The starting design is a 117-residue nanobody (VHH) set against a RelE family toxin from a type II toxin-antitoxin system of Desulfovibrionaceae. All structures here are computed rather than measured, and every effect on binding is a judgement drawn from how a structure prediction model rates the interface. Residues are numbered sequentially along each chain, not by an antibody scheme.

Target sequence: MAARHWKVRFSNKAAKQAGKLPQHIRDSLLTLATDMELSGPMQPSWRNFSKMRNKRGEYYHCHLNGGKPRYVAVWTVADNTVRIIEVIYAGSHENADYRRLD

Starting nanobody: QVQLQESGGGLVQPGGSLRLSCAASGFTISTYYLRWYRQAPGEEREFVAFISDTGDSINYADSVKGRFTISRDNGKNTLYLQMNSLKPEDTAVYFCVALNFYVESSWGQGTQVTVSS

Computed backbone of the complex, before any changes:
């Protein structure tokens, strides 16, 4: 059995958003998900990676592309004990609701 | 039960060829993105090749471009990796991965490829 340290899942909202993304952005998003399975929620090699906090706790963000429209992914650690990461947003930068989590 | 099983590994001389297969059971691969990864002893797992669910997007690690070819046969529910011009640095356990946005990824158990004279 191959060793991996994390499970990555998509919220129902994020999975639906992912289905609407352009092909090359979907490819990037799945690459990010696999990178997180292998090395966890900290992804500093990804464009514009940041770890942030709001009233709900810590969340993570990166850009999925360098061009326009700008696409982003947002994820949280859903359970640190059993090492579950949940992608909660995958879509355009301007529609990212994570900025209104309060 | 969702399973992926790799086969086709073995010992081959430098410059030789192998074809790896990854057979899926318990699900159909047609809506899945499929990937090959490899891992040499004591090293981190490394990306090798990627094919999208439609087959329209294919990518390779720079170290294998021009030598390896990924393909899928949805009718046989199987992913392939054709490996040509093999080098000692290709020696590794090769894993297939199936993923999409709705379920957890599935990883195979791996098949050993050894390139040695």
């Amino acid at each position: 059995m191959a060793a991996r340290h994390w499970k990555v899942r998509f919220s129902n909202k994020a999975a639906k958003q992912a289905g609407k993304l352009p092909q090359h952005i979907r490819d990037s998003l799945l690459t990010l998900a696999t990178d997180m399975e292998l090395s966890g929620p900290m992804q500093p090699s990804w464009r514009n990676f940041s770890k942030m906090r709001n009233k709900r706790g810590e969340y993570y963000h990166c850009h999925l592309n360098g061009g326009k429209p700008r696409y982003v992914a947002v994820w949280t650690v859903a359970d640190n004990t059993v090492r579950i990461i949940e992608v909660i947003y995958a879509g355009s930068h301007e529609n990212a609701d994570y900025r209104r989590l309060d | 039960q969702v399973q992926l099983q790799e086969s086709g590994g073995g010992l081959v001389q430098p410059g030789g060829s192998l074809r790896l297969s990854c057979a899926a059971s318990g699900f159909t691969i047609s809506t899945y993105y499929l990937r090959w990864y490899r891992q040499a002893p004591g090293e981190e797992r490394e990306f090798v090749a990627f094919i999208s669910d439609t087959g329209d997007s294919i990518n390779y690690a720079d170290s294998v471009k021009g030598r390896f070819t990924i393909s899928r046969d949805n009718g046989k529910n199987t992913l392939y990796l054709q490996m040509n011009s093999l080098k000692p640095e290709d020696t590794a356990v090769y894993f297939c991965v199936a993923l999409n946005f709705y379920v957890e990824s599935s990883w195979g158990q791996g098949t050993q490829v050894t390139v040695s004279s």

The nanobody lies mostly against a helical stretch of the target. In CDR1, Tyr33 hydrogen-bonds to target Gln23 and Arg26, and Arg35 to target Thr31. From CDR2, Phe50 and Ser57 meet target Asp27. CDR3 sets Phe101 among target Phe10, Ala15, Ala18, Arg26, Leu29 and Leu30, while Ser105 hydrogen-bonds to target Arg4 and Glu37. The framework joins in, with Trp107 reaching target Arg4, Thr34, Glu37 and Leu38.

## Candidate 1: positions 103 and 104

With threonine in place of Val103 and proline in place of Glu104, both in CDR3, the modelled interface deteriorates. Position 103 has no stable target contact either way. Proline loses the glutamate's contact with target Lys7, and framework contacts with target Ala2 and Arg4 also go. Removing an acid beside a lysine or stiffening the loop could be responsible, but the two substitutions cannot be separated.

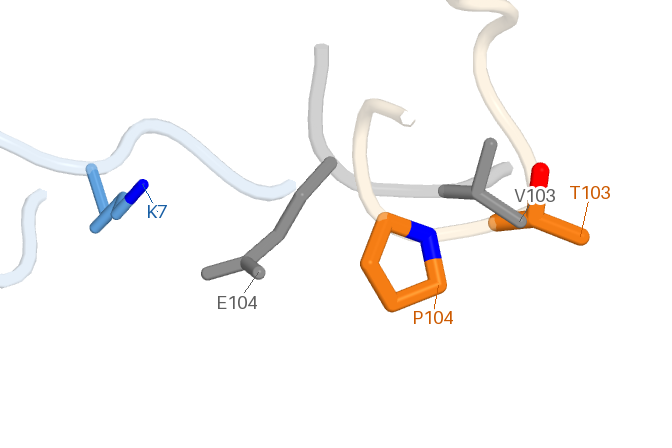
Thr103 and Pro104 with target Lys7; in the close-ups, old side chains are gray, new ones orange and target residues blue. Throughout, dashed lines are the polar contacts of just the one model drawn; the description keeps to bonds found in a majority of the models.

## Candidate 2: position 102

Valine in place of Tyr102 ranks worse. The tyrosine rests against target Ala15, whereas valine makes no lasting contact, and the nanobody's Trp107 also loses target Arg4. The shorter side chain probably cannot span the gap to that helix.

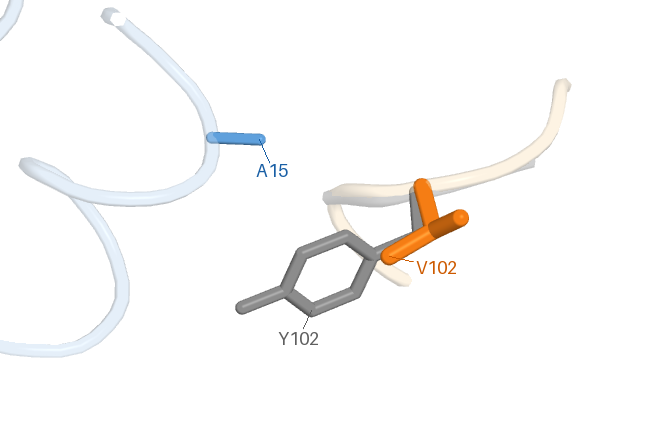
Valine in place of Tyr102, with target Ala15.

## Candidate 3: positions 35 and 50

Histidine in place of both Arg35 and Phe50 leaves predicted affinity about the same. His35 keeps contact with target Leu30 but trades Thr31 for a hydrogen bond to Thr34. His50 stays against target Asp27 and adds a hydrogen bond to it. Elsewhere, the nanobody's Tyr37 gains a bond to target Asp35, and its Glu104 leaves target Lys7. Gains and losses may cancel, and the starting design remains the incumbent.

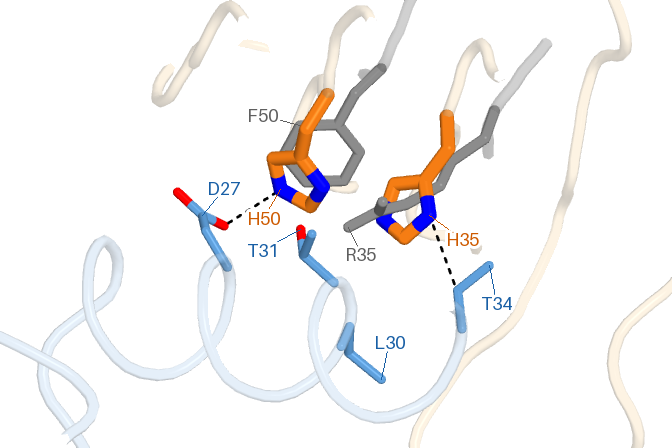
Histidines in place of Arg35 and Phe50, with target Asp27, Leu30, Thr31 and Thr34.

## Candidate 4: positions 99 and 101

Isoleucine in place of Leu99, together with aspartate in place of Phe101, ranks far worse. The nanobody can no longer be placed reliably, so the new contacts are unknown. Leu99 originally touches target Leu30, and Phe101 fills a largely nonpolar pocket. Burying a charge there should be costly, although the isoleucine may contribute too.

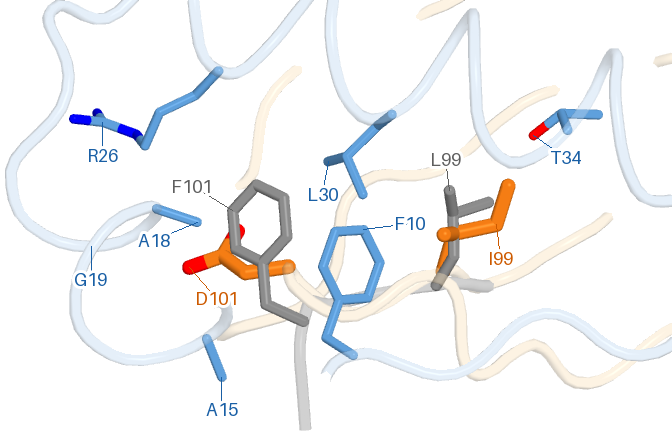
Ile99 and Asp101 laid onto the earlier design's pose, with target residues including Phe10, Ala15, Ala18 and Leu30.

## Candidate 5: positions 100 and 101

For methionine in place of Asn100 and alanine in place of Phe101, the predicted effect is strongly negative. No dependable binding position emerges. Asn100 only grazes target Phe10 and Leu30, while alanine would leave most of the phenylalanine's pocket empty. That is a plausible cause, but the methionine could also be at fault.

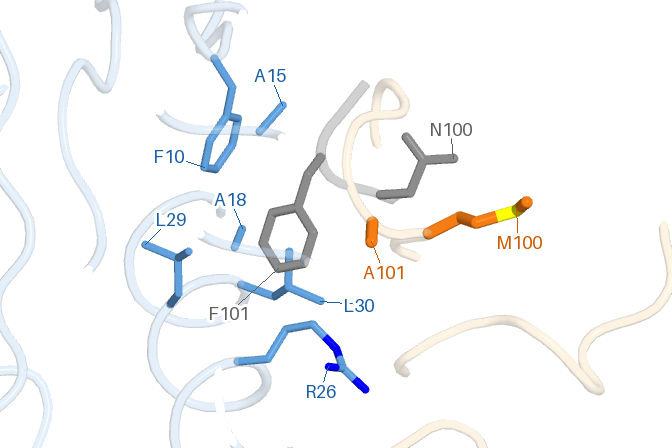
Met100 and Ala101, with target Phe10, Ala15, Ala18, Arg26, Leu29 and Leu30.

## Candidate 6: position 34

Predicted affinity decreases with threonine in place of Leu34. Neither side chain engages the target, yet the CDR1 neighbours shift: Tyr33 loses its bond to target Gln23, and Arg35 moves from target Thr31 to Thr34. Framework Arg45 picks up target His5. This position usually points into the nanobody's core, so a smaller, polar residue may unsettle the loop's support.

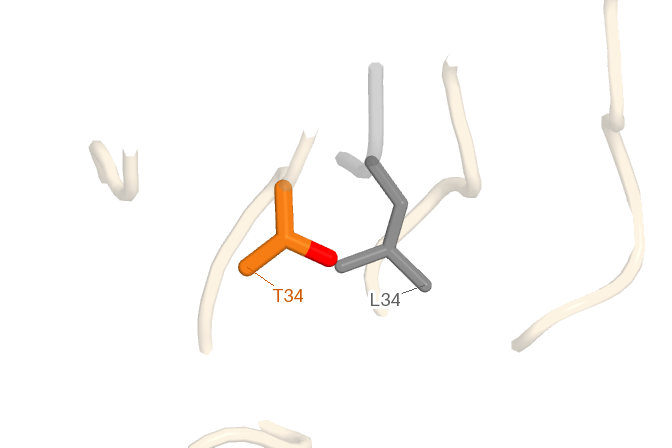
Threonine in place of Leu34, with no target residue close enough to draw.

## Candidate 7: position 103

Tyrosine in place of Val103 is far inferior by the score. Like valine, it has no settled contact with the target. The nanobody's Phe101 loses target Ala15, its Arg35 gains target Thr34, and the framework gives up target Ala2 while picking up Met1. These shifts suggest an indirect effect but do not explain its size.

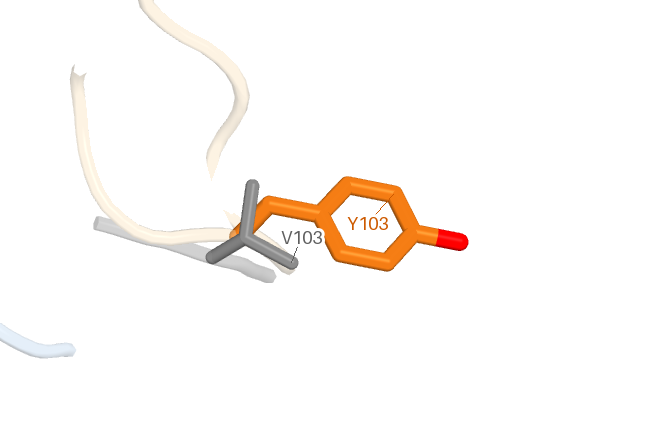
Tyrosine in place of Val103, with no target residue within drawing range.

## Candidate 8: position 104

The modelled interface deteriorates sharply with glutamine in place of Glu104. The glutamate lies against target Lys7, and with glutamine the whole docking becomes uncertain. Since the two are nearly the same shape, the negative charge probably matters, which also fits the decline in the proline-containing candidate.

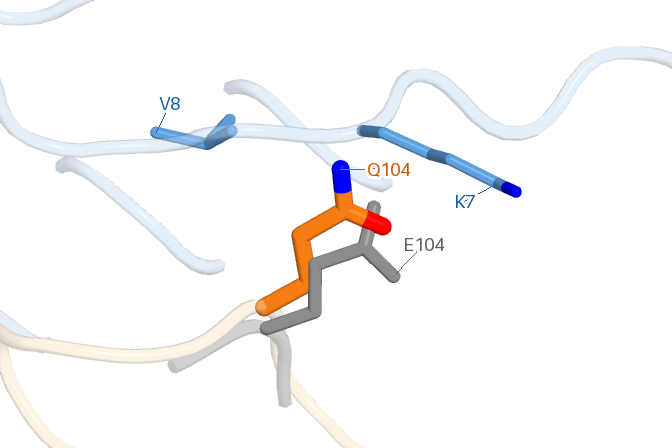
Glutamine in place of Glu104, with target Lys7 and Val8.

## Candidate 9: position 102

Lysine in place of Tyr102 brings a large decrease in predicted affinity. No trustworthy complex remains to compare with the tyrosine's contact at target Ala15. Both valine and lysine fall short here, suggesting that the broad ring is useful. A positive charge may also be unwelcome near this lysine-rich part of the target.

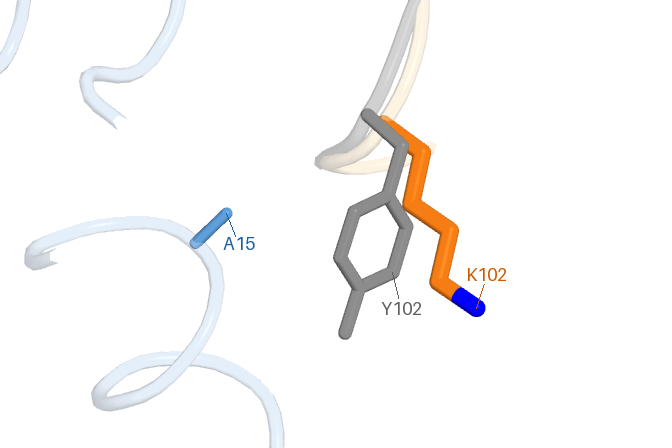
Lysine in place of Tyr102, with target Ala15.

## Candidate 10: position 100

With serine in place of Asn100, the modelled interface improves. Asparagine brushes target Phe10 and Leu30, serine brushes only Phe10, and the nanobody's Tyr33 loses its bond to target Gln23. The contacts do not account for the gain, though a smaller residue may let CDR3 settle more easily. This candidate becomes the incumbent.

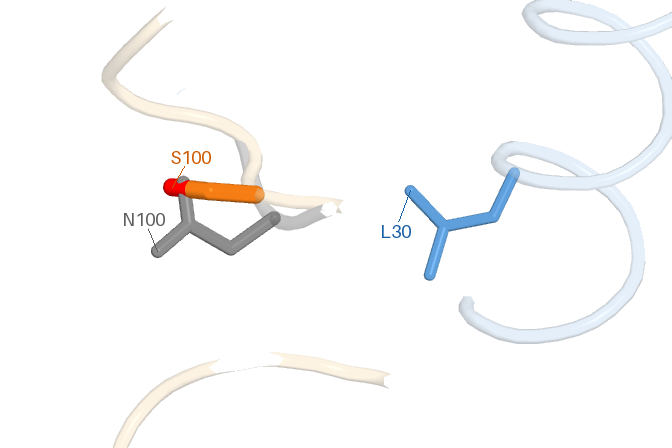
Serine in place of Asn100, with target Leu30.

## Candidate 11: position 100

Methionine in place of Ser100 ranks far worse than the incumbent. Serine's slight contact with target Phe10 gives way to a complex that cannot be modelled with confidence. The position seems to favor a small, polar side chain. Methionine's effect alone also means that candidate 5 cannot be blamed solely on its alanine.

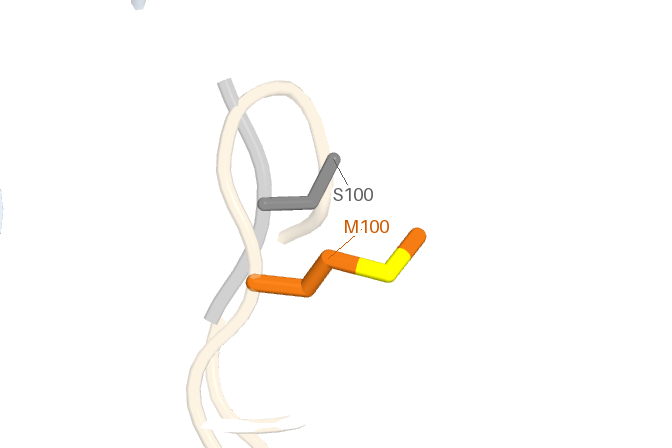
Methionine in place of Ser100, with no target residue near enough to show.

## Candidate 12: position 33

The predicted effect of asparagine in place of Tyr33 is strongly negative. Tyrosine hydrogen-bonds to target Arg26 and leans on Leu30, whereas the asparagine variant finds no reliable placement. Asparagine can form hydrogen bonds too, but it probably lacks the reach and nonpolar surface to do both jobs.

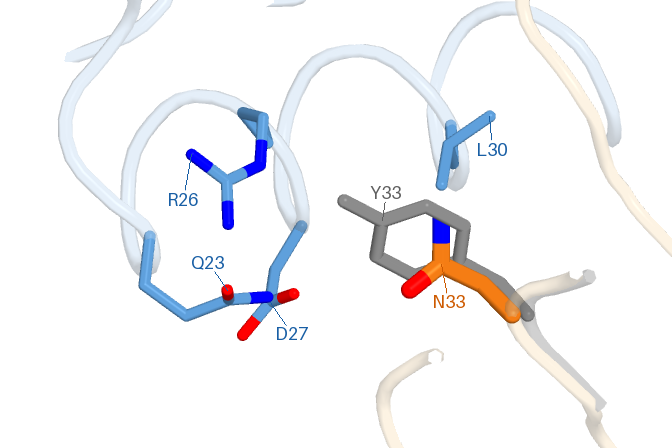
Asparagine in place of Tyr33, with target Gln23, Arg26, Asp27 and Leu30.

## Candidate 13: positions 103 and 105

Tyrosine in place of Val103, combined with phenylalanine in place of Ser105, increases predicted affinity. Tyr103 still makes no stable target contact. Position 105 exchanges hydrogen bonds to target Arg4 and Glu37 for packing against Phe10, Ala33 and Glu37. Covering that partly nonpolar patch is the likelier source of the gain, since Tyr103 fares badly in candidate 7. However, Phe105 is not tested alone, and Ser100 is now present too. Both substitutions enter the incumbent.

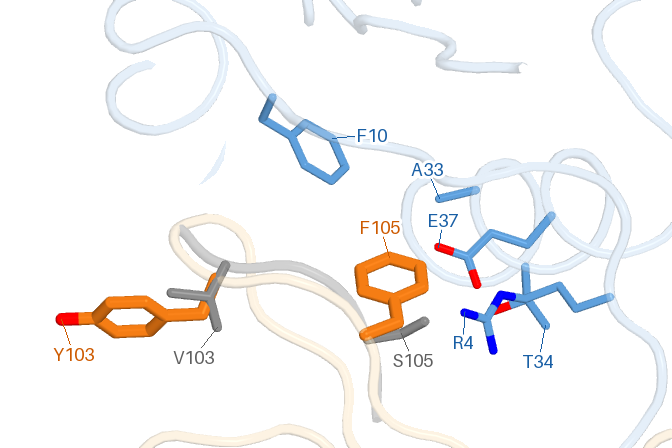
Tyr103 and Phe105, with target Arg4, Phe10, Ala33, Thr34 and Glu37.

## Candidate 14: positions 50 and 99

A candidate with leucine in place of Phe50 and phenylalanine in place of Leu99 is far inferior by the score. The original residues touch target Asp27 and Leu30 respectively, and the variant has no well-defined binding position. Losing the flat ring at 50 or crowding position 99 could each explain it.

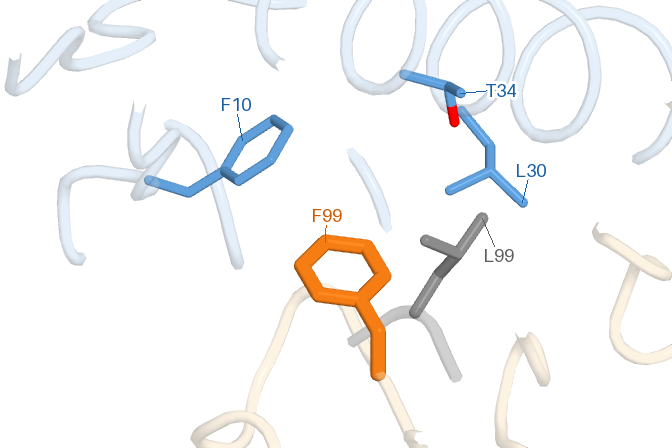
Phenylalanine in place of Leu99, with target Phe10, Leu30 and Thr34.

## Candidate 15: position 50

Histidine in place of Phe50 ranks better. It lies against target Asp27 as phenylalanine does, this time without the hydrogen bond seen in candidate 3. The nanobody's Ser57 loses its bond to target Asp27, and its Arg35 packs less against target Thr31. No new contact explains the gain, but a polar ring plausibly suits a neighbouring carboxylate better. His50 is carried forward in the new incumbent.

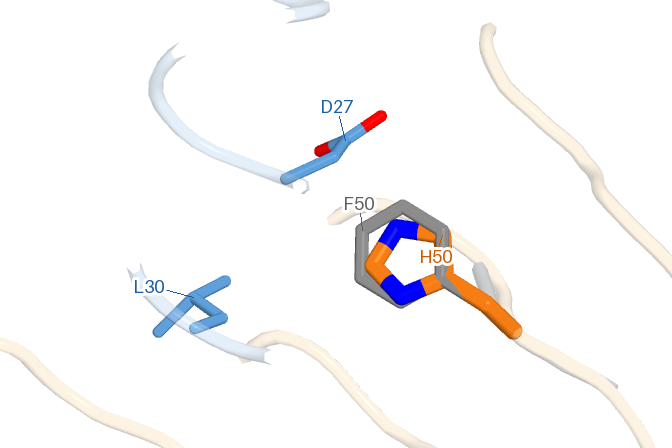
Histidine in place of Phe50, with target Asp27 and Leu30.

## Candidate 16: position 101

With tryptophan in place of Phe101, the predicted effect is neutral. The larger ring meets the same target residues: Phe10, Ala15, Ala18, Arg26, Leu29 and Leu30. The pocket apparently accepts either aromatic without rewarding extra bulk, and the incumbent keeps phenylalanine.

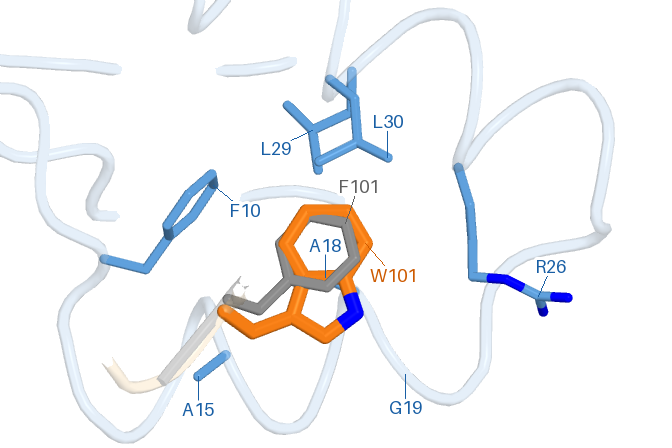
Tryptophan in place of Phe101, with target residues including Phe10, Ala18, Arg26 and Leu29.

## Candidate 17: position 57

Histidine in place of Ser57 ranks about level with the incumbent. Both residues touch target Gln23, and the ring adds no new partner. This CDR2 position seems tolerant of either size, and serine stays.

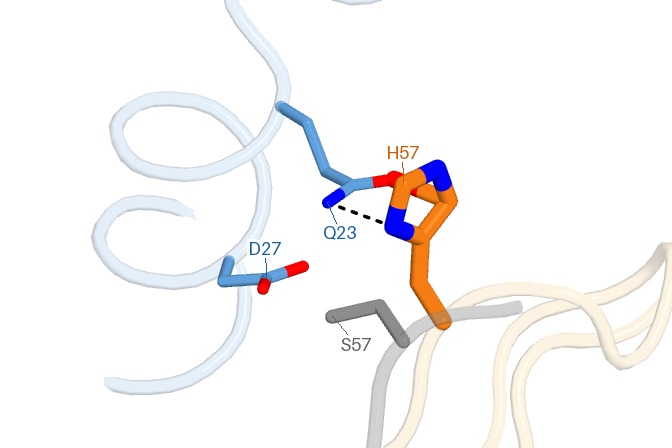
Histidine in place of Ser57, with target Gln23 and Asp27.

## The resulting design

The best design overall is candidate 15, which carries His50, Ser100, Tyr103 and Phe105. It ranks far better than the start, and its interface is predicted with confidence.

Final nanobody: QVQLQESGGGLVQPGGSLRLSCAASGFTISTYYLRWYRQAPGEEREFVAHISDTGDSINYADSVKGRFTISRDNGKNTLYLQMNSLKPEDTAVYFCVALSFYYEFSWGQGTQVTVSS

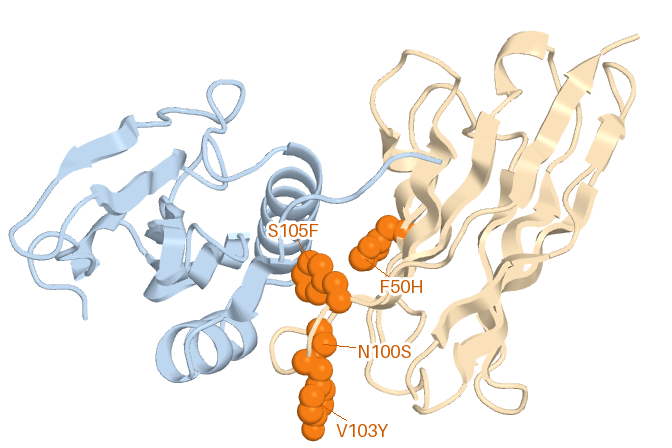
The whole final complex, with the target pale blue, the nanobody pale orange and the side chains that differ from the start as orange spheres.

## What this target wants

The predictions favor aromatic side chains on the target's nonpolar patches. Phenylalanine or tryptophan at nanobody position 101 fills the pocket between target Phe10, Ala15, Ala18, Arg26, Leu29 and Leu30. Tyr102 covers target Ala15, and Phe105, introduced along with Tyr103, lies over target Phe10, Ala33, Thr34 and Glu37. Nearby, Leu99 meets target Leu30 and Thr34, and framework Trp107 meets target Thr34, Glu37 and Leu38.

Around these patches, the models favor matched polar groups: Tyr33 bonding to target Arg26, His50 beside target Asp27, and Glu104 in a salt bridge with target Lys7. The final model also has Arg35 bonding to target Thr31 and the backbone of Asp27. Position 100 does best with a small serine.

The predictions argue against replacing the tyrosines at 33 and 102 with nonaromatic residues, removing the charge at 104, or putting methionine at 100. Small or charged residues at 101 and replacements for Leu99 also look risky, though they appear only in pairs. Positions away from the target need care as well, since Thr34 in the nanobody and Tyr103 on its own both lower predicted affinity.